User: The target is the head decoration protein from Bradyrhizobium.

Target sequence: MATVLTEGRHPAEFILSEANGQRSRGNITIAENQEFEAGQVLAEITASGEYVAHDPAGAGGAAVATAIALYGATTEEGETADISAIVRDAEVNGKILIYKTGITAPQTEAAIEALADQGIIVR

Starting minibinder: SEEEERRKRREAWREAREYAREFVEIFPDEEDPEVIKIFARFVLSRVAPGYSEEDAEYFVKLIEEKLRRARARRKAKQ

Structure prediction before any mutation:
């Protein structure tokens, strides 16, 4: 008996549950100069209303985790992109969420708390 | 609505990015952080009156990053 099943990374792989996909998902605008894969923890820049990869040391709202990318994105300078993301009311698998390299445990806890404020529960 | 406010912010930010692009094009070697701060606040006072200190801090960092990228592109051509 040998079963070789290799599941590739799917856009919604991190979602454990959600009340309603249309309610939990939103279309968001990704800022310029971004590069990330599905599962990236995101933050909204207050001034622009655009989203960037969450940076616990960032400014302008970058340190406050508020969404999780359903799809990867790559944006050049001066370019934006619209993607679907989990923006509210979902449970997600914390083991496969993507944070900035070098994030500390307290910073991760803070990101999890900020996501919970959106109703996004990290398990 | 929340979507309408987000749209307004994106429109204002697009204008701010155009100012930053022009600044970087004209002054690619600018390194004085105070000059960058003054420029950033001037732009925000025009396109996003009522901006917060956090908005200004972010815009300064955005201009600095654009300057770094512009210099890097120049070196790659040498």
């Amino acid at each position: 008996m040998a079963t070789v099943l290799t599941e590739g990374r799917h856009p919604a792989e991190f979602i454990l549950s959600e009340a309603n996909g249309q309610r939990s998902r939103g279309n968001i605008t990704i800022a310029e100069n971004q590069e990330f894969e599905a599962g990236q923890v995101l933050a909204e820049i207050t001034a622009s209303g655009e989203y960037v990869a969450h940076d616990p040391a960032g400014a302008g709202g970058a340190a406050v985790a508020t969404a999780i990318a359903l799809y990867g994105a790559t944006t050049e300078e001066g370019e934006t992109a619209d993607i679907s993301a989990i923006v509210r009311d979902a449970e997600v698998n914390g083991k496969i969420l993507i944070y900035k390299t070098g994030i500390t445990a307290p910073q991760t806890e803070a990101a999890i708390e900020a996501l919970a404020d959106q109703g996004i529960i990290v398990r | 609505s929340e979507e309408e406010e987000r749209r307004k912010r994106r429109e204002a930010w697009r204008e701010a990015r155009e100012y930053a692009r022009e600044f970087v094009e004209i002054f690619p070697d600018e390194e004085d952080p105070e000059v960058i701060k003054i420029f950033a606040r001037f732009v925000l006072s025009r396109v996003a009156p009522g901006y917060s200190e956090e908005d200004a801090e972010y815009f300064v960092k955005l201009i600095e990053e654009k300057l770094r990228r512009a210099r890097a592109r120049r070196k790659a051509k040498q």

Model: All structures and binding outcomes here are computed predictions, not measurements.

User: What does Arg9→Met do to the binder?

Model: Arg9, in helix 1, has no assignable contacts because the starting design has no reliable placement on the target. The calculation disfavors the swap. The variant is also unplaced, so contacts offer no explanation.

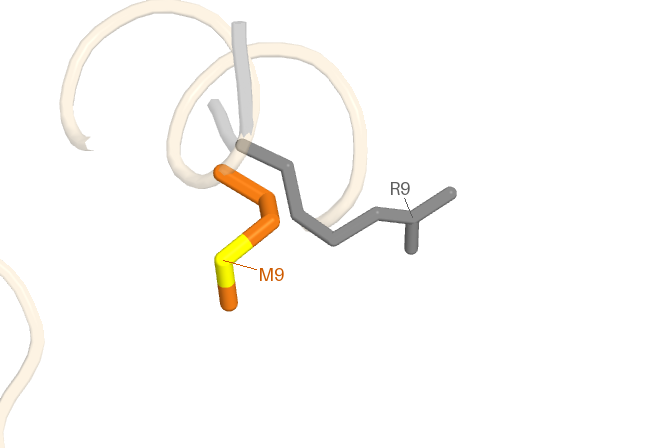
Arg9→Met, with the old binder laid onto the new pose and no target residue nearby; close-ups show old side chains in gray, new ones in orange and target residues in blue. Each close-up shows one of several predicted models, with close polar atoms joined by dashes; the discussion ignores those that don't recur across predictions.

User: And Arg6→Asp?

Model: Arg6 is also in helix 1, with no known partner. This swap is disfavored too, and the binder's position stays uncertain.

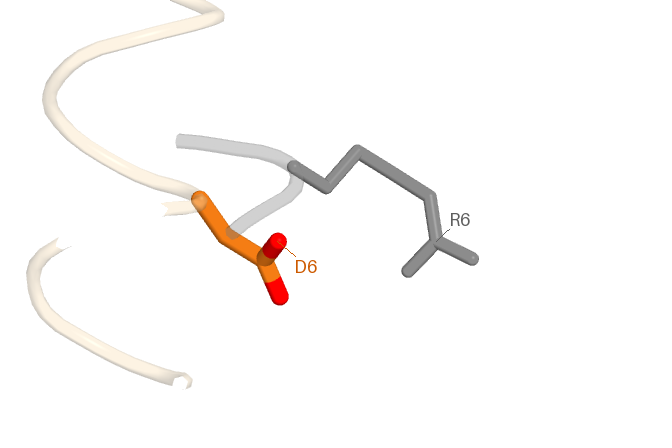
Arg6→Asp, with the old binder laid onto the new pose and no target residue near enough to draw.

User: What about Arg6→Val?

Model: Replacing the same unplaced arginine with a hydrophobic residue is likewise disfavored. No dependable pose emerges, so the starting design remains the template for further swaps.

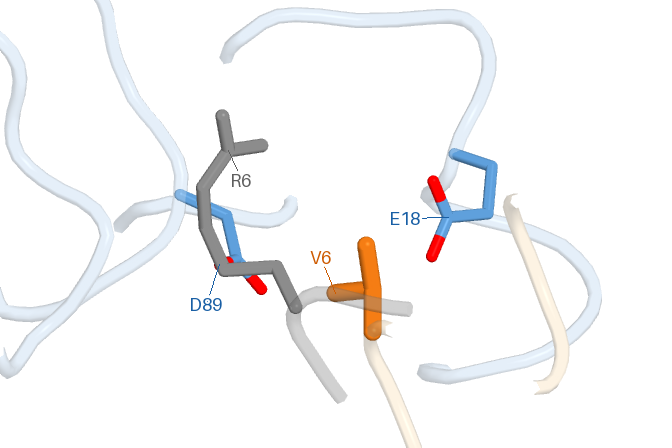
Arg6→Val with target Glu18 and Asp89, the old binder laid onto the new pose.

User: How does Arg17→Leu fare?

Model: Arg17 lies further along helix 1, again without defined contacts. The calculation strongly favors this variant, which becomes the template. The binder now docks through helices 1 and 3, although Leu17 itself only grazes target Glu32. That contact hardly explains the gain; leucine may instead steady the binder's helices in an arrangement that fits the target.

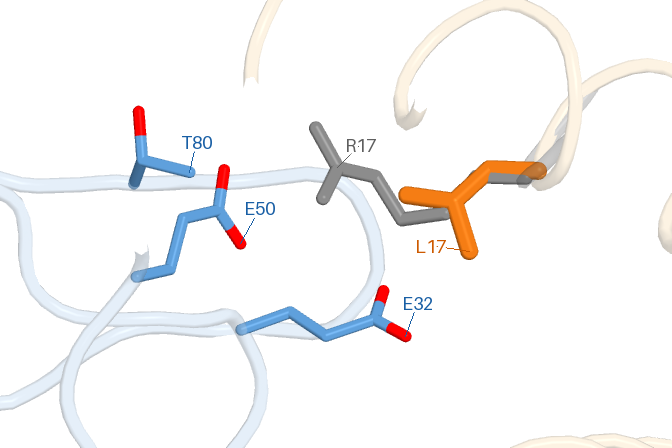
Arg17→Leu with target Glu32, Glu50 and Thr80.

User: What if Arg9→Met, Arg10→Phe, Glu54→Lys and Lys66→Ala come together?

Model: Binder Arg9 forms a salt bridge with target Glu44, hydrogen-bonds to the Thr46 backbone and rests against Ala47 and Ser48. Binder Arg10 hydrogen-bonds to target Thr29, lies against Glu50 and shares a backbone hydrogen bond with Ser48. In helix 3, Glu54 hydrogen-bonds to the backbone of target Gly60, while Lys66 pairs with target Glu32 and Glu77.

The combination is strongly disfavored and loses its defined pose. Removing positive charges that face an acidic surface is a likely cause, but no single swap can be blamed.

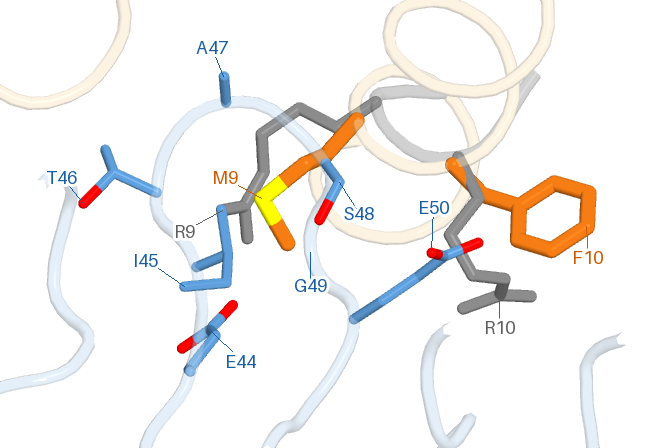
Arg9→Met and Arg10→Phe, laid onto the template's pose, with target Glu44 through Glu50.

User: What happens with Asp55→Asn?

Model: Asp55, in helix 3, sits against target Ala47. The calculation disfavors the amide. Asn55 keeps that contact, but binder Arg6 comes away from target Gly49. Since the two side chains are similar in size, aspartate's charge may matter, perhaps by stabilizing the start of its own helix.

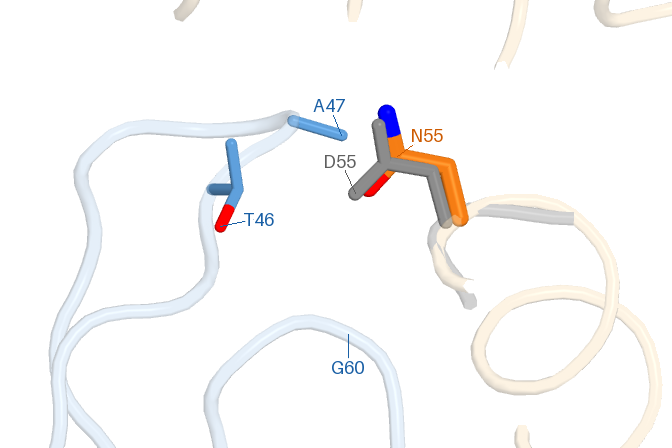
Asp55→Asn with target Thr46, Ala47 and Gly60.

User: And Tyr58→Ala?

Model: Tyr58 extends from helix 3 onto target Ile45 and Ala59. Alanine is strongly disfavored, and the binder can no longer be placed reliably. The ring probably supplies nonpolar packing that a methyl group cannot match in this largely polar interface.

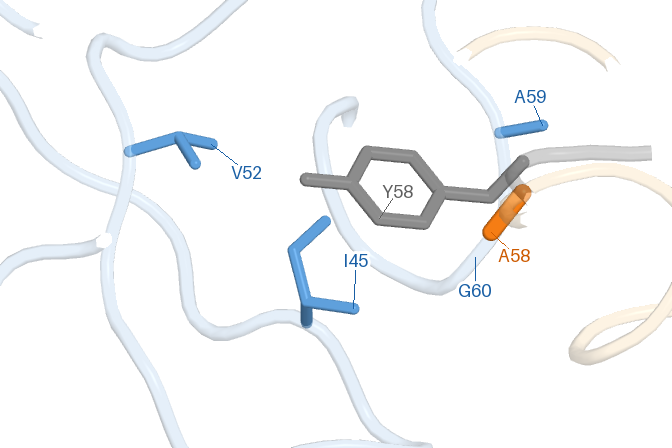
Tyr58→Ala with target Ile45, Val52, Ala59 and Gly60.

User: How about Asp55→Met?

Model: This replaces the aspartate beside target Ala47 with a longer, nonpolar residue, and the calculation strongly disfavors it. Met55 still touches Ala47, but the backbone hydrogen bonds from binder Arg10 to target Ser48 and binder Glu54 to target Gly60 disappear. Binder Arg6 also leaves target Gly49. The added bulk may nudge both helices away from these loops.

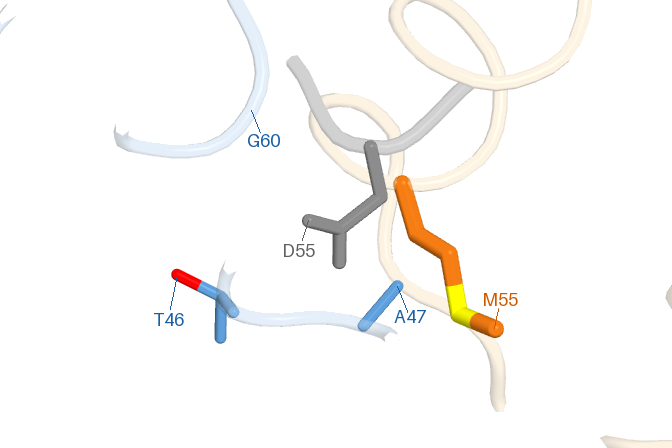
Asp55→Met with target Thr46, Ala47 and Gly60.

User: What comes of Arg10→Glu, Glu54→Gln, Asp55→Pro and Lys66→Tyr?

Model: On the target, Arg10 reaches Thr29, Ser48 and Glu50; Glu54 holds Gly60; Asp55 meets Ala47; and Lys66 bridges Glu32 and Glu77. The variant is strongly disfavored, with no trustworthy docking. Binder Glu10 could repel target Glu50, tyrosine cannot make salt bridges, and proline may distort helix 3, but their effects cannot be separated.

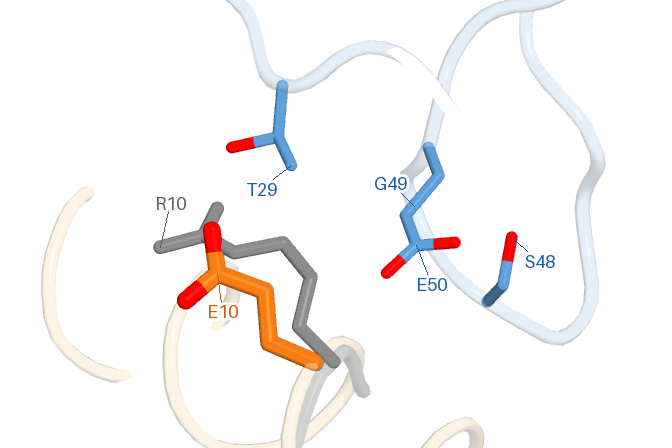
Arg10→Glu, laid onto the template's pose, with target Thr29, Ser48, Gly49 and Glu50.

User: And Tyr58→Ala with Phe59→Met, Leu62→Ala and Arg69→Glu?

Model: All are in helix 3. Tyr58 covers target Ile45 and Ala59, Phe59 has no consistent target partner, Leu62 brushes target Glu32, and Arg69 hydrogen-bonds to target Asn33. The calculation strongly disfavors the set, and the pose becomes uncertain. Tyr58→Ala does that alone, so this says little about the other swaps.

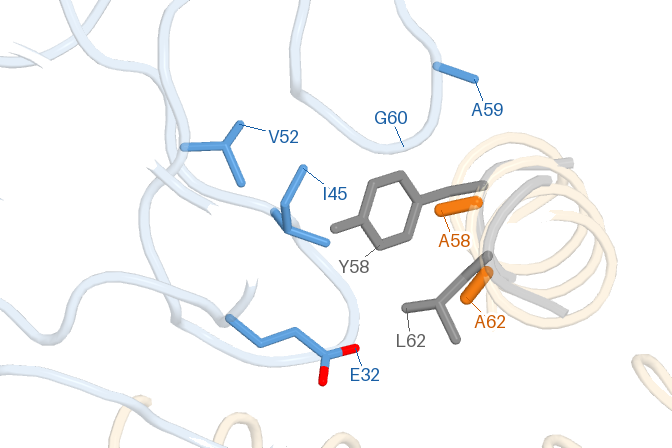
Tyr58→Ala and Leu62→Ala, laid onto the template's pose, with target Glu32, Ile45, Val52, Ala59 and Gly60.

User: What does Arg6→Lys do?

Model: In the template, Arg6 forms a salt bridge with target Glu44 and lies against Gly49. Lysine is strongly disfavored despite keeping the charge. It makes no lasting target contact, and binder Arg10 and Glu54 lose their backbone-to-backbone bonds to target Ser48 and Gly60. The site seems to need arginine's reach and its broad, hydrogen-bonding guanidinium group.

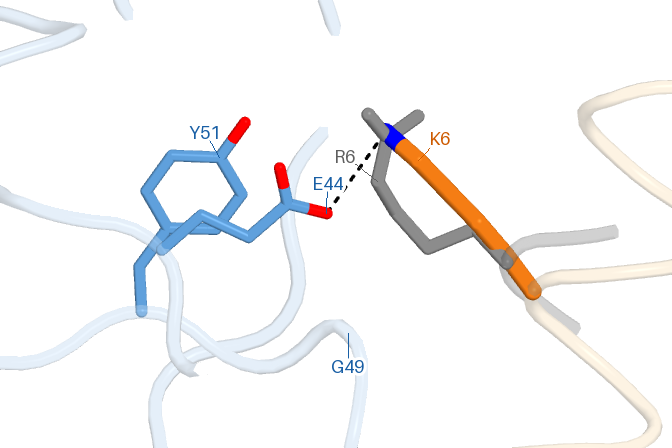
Arg6→Lys with target Glu44, Gly49 and Tyr51.

User: What about Arg6→Thr, Arg9→Leu, Leu17→Thr and Arg69→His?

Model: Binder Arg6 and Arg9 both pair with target Glu44, Leu17 skims target Glu32, and Arg69 bonds to target Asn33. This variant is strongly disfavored and has no settled position. Losing the arginines around Glu44 is a plausible reason, though removing Leu17 may also contribute.

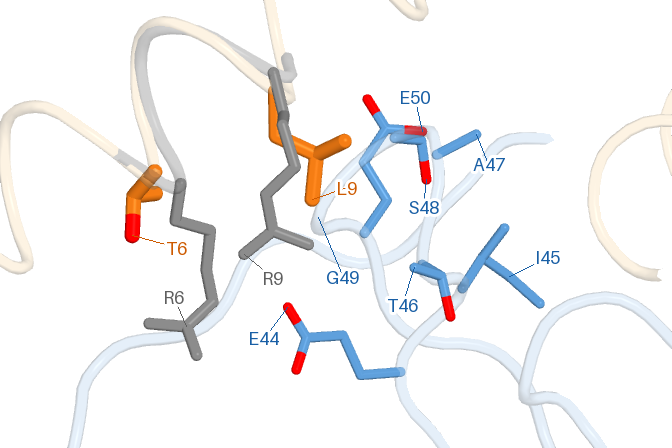
Arg9→Leu and Arg6→Thr, laid onto the template's pose, with target Glu44 through Glu50.

User: How does Asp55→Val fare?

Model: The aspartate against target Ala47 gives way to a branched residue, a change the calculation strongly disfavors. Val55 keeps the contact, binder Arg14 gains a salt bridge to target Glu50, and binder Tyr58 reaches target Gly60. However, binder Arg6 and Glu57 leave target Gly49 and Ala59, respectively, and binder Glu54 loses its backbone-to-backbone bond to Gly60. Asparagine, methionine and valine all preserve the local contact while disturbing others, suggesting that aspartate helps set the binder's alignment.

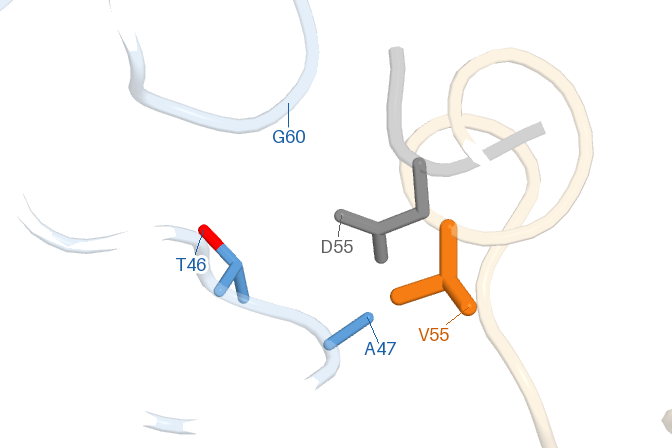
Asp55→Val with target Thr46, Ala47 and Gly60.

User: And Lys66→Arg?

Model: Lys66 forms salt bridges with target Glu32 and Glu77. Arginine is favored by the calculation and joins Leu17 in the template. It keeps the bridge to Glu32 and now simply rests against Glu77, while binder Tyr58 loses touch with target Ala59. The wider charged group may fit this acidic patch better, but the contacts alone do not explain the gain.

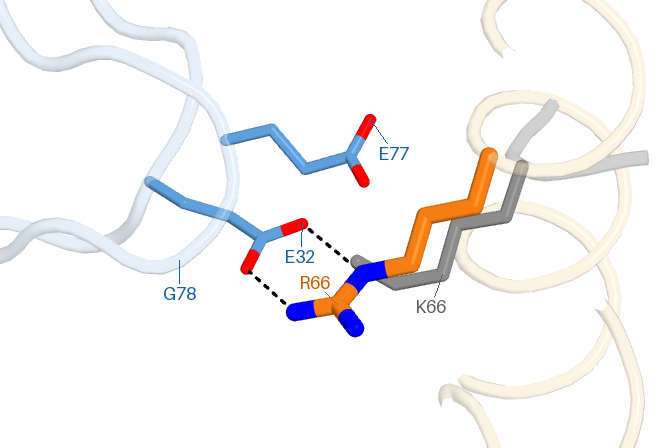
Lys66→Arg with target Glu32, Glu77 and Gly78.

User: What happens with Arg9→Lys, Trp13→Val, Arg66→Asp and Arg73→Ala?

Model: In helix 1, Arg9 engages target Glu44, Thr46 and Ala47, and Trp13 lies over target Ala47 and Ser48. In helix 3, Arg66 and Arg73 form salt bridges with target Glu32 and Glu77, respectively. The calculation strongly disfavors this variant and finds no reliable pose. A smaller cover for the Ala47 loop and an acid facing target glutamates could both hurt, although neither is isolated.

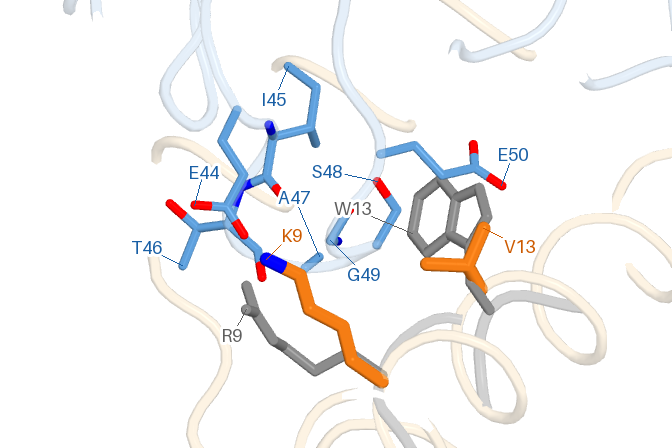
Arg9→Lys and Trp13→Val, laid onto the template's pose, with target Glu44 through Glu50.

User: What about Leu62→Val?

Model: Leu62 makes only glancing contact with target Glu32. Valine is neither favored nor disfavored, so the template keeps leucine. Val62 touches Glu32 just as lightly. Binder Arg10 gains a salt bridge to target Glu50 and binder Arg69 settles against target Asn33, while binder Arg6 leaves target Gly49. These shifts may roughly cancel.

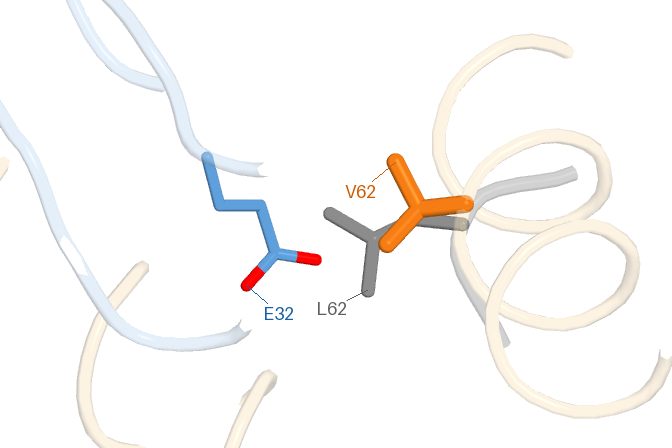
Leu62→Val with target Glu32.

User: What does Tyr58→Ala do now that the template carries Arg66?

Model: Here Tyr58 rests only on target Ile45. Its removal is again strongly disfavored. A pose survives, but Ala58 scarcely reaches target Ile45 and Gly60. Binder Glu54 loses a hydrogen bond to Gly60, and binder Arg6 and Glu57 part from target Gly49 and Ala59, though binder Arg69 gains packing against target Asn33. In both templates, the ring appears to support the wider interface.

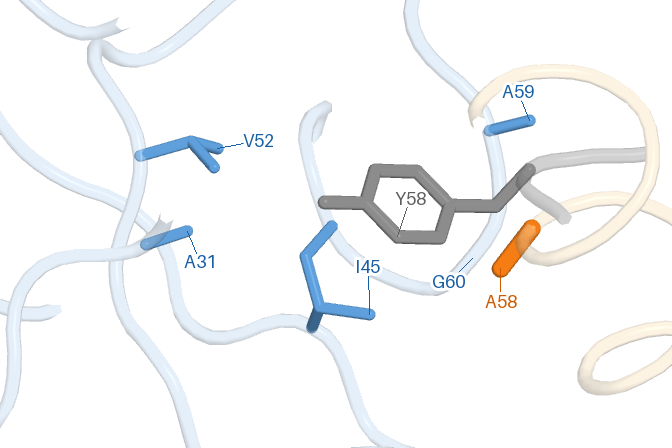
Tyr58→Ala with target Ala31, Ile45, Val52, Ala59 and Gly60.

User: And Phe42→Met, Glu54→Asp, Leu62→Val and Arg69→Gln together?

Model: Phe42, in helix 2, has no persistent target contact. Glu54 hydrogen-bonds to target Gly60, Leu62 grazes target Glu32, and Arg69 now only brushes target Asn33 and Glu77. The calculation favors the combination, and all four swaps enter the template.

Asp54 keeps the bonds to Gly60 and adds packing against target Ala59, while Gln69 hydrogen-bonds to Asn33. Met42 still lacks a regular partner, and Val62 remains marginal. Elsewhere, binder Arg10 bridges to target Glu50 and binder Tyr58 regains Ala59. Shorter polar side chains at 54 and 69 may fit more closely, but no swap can take the credit; Leu62→Val alone makes little difference.

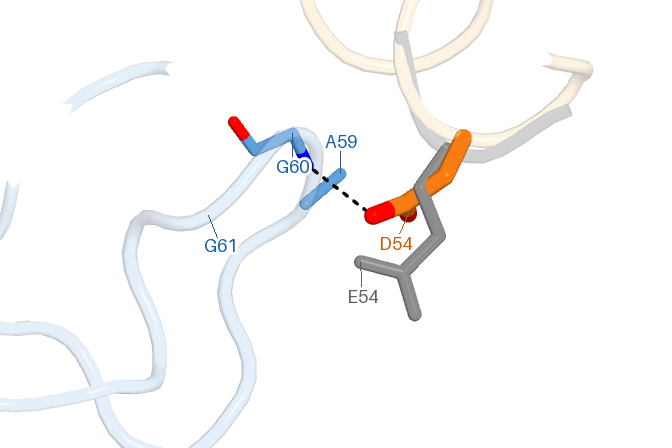
Glu54→Asp with target Ala59, Gly60 and Gly61.

User: Which design comes out best overall?

Model: That variant, which carries Arg17→Leu, Phe42→Met, Glu54→Asp, Leu62→Val, Lys66→Arg and Arg69→Gln. It is strongly favored over the start, and its interface is predicted with confidence.

Its sequence: SEEEERRKRREAWREALEYAREFVEIFPDEEDPEVIKIFARMVLSRVAPGYSEDDAEYFVKVIEERLRQARARRKAKQ

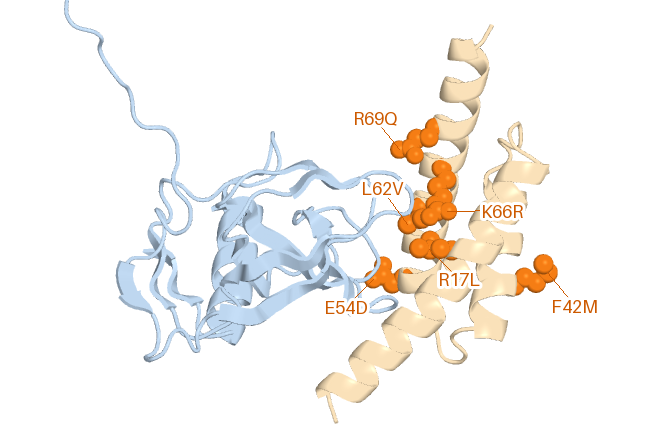
The whole final complex, with the target in pale blue, the binder in pale orange and side chains that differ from the start as orange spheres.

User: What does this target want from a binder?

Model: The predictions favor two helices that present arginines to the target's glutamates. On helix 1, Arg6 and Arg9 pair with target Glu44, Arg10 meets target Glu50 and Thr29, and Trp13 covers target Ala47 and Ser48. On helix 3, Arg66 and Arg73 face target Glu32 and Glu77. Arginine is preferred to lysine at both 6 and 66, whereas support for positions 10, 13 and 73 comes only from contacts and combined swaps.

They also favor a large side chain, here Tyr58, on target Ile45 and Ala59, and aspartate at binder position 55 beside target Ala47. Leucine is much preferred to arginine at 17, despite making little contact. The best design has a short acid at 54 for the target's Gly60 backbone and an amide at 69 for target Asn33, though these are favored only as part of a group. Binder position 62 accepts leucine or valine.

The changes to avoid, by these predictions, are replacing Arg6 or Asp55, trimming Tyr58 to alanine, and combining swaps that remove or reverse the positive charges facing the target's glutamates.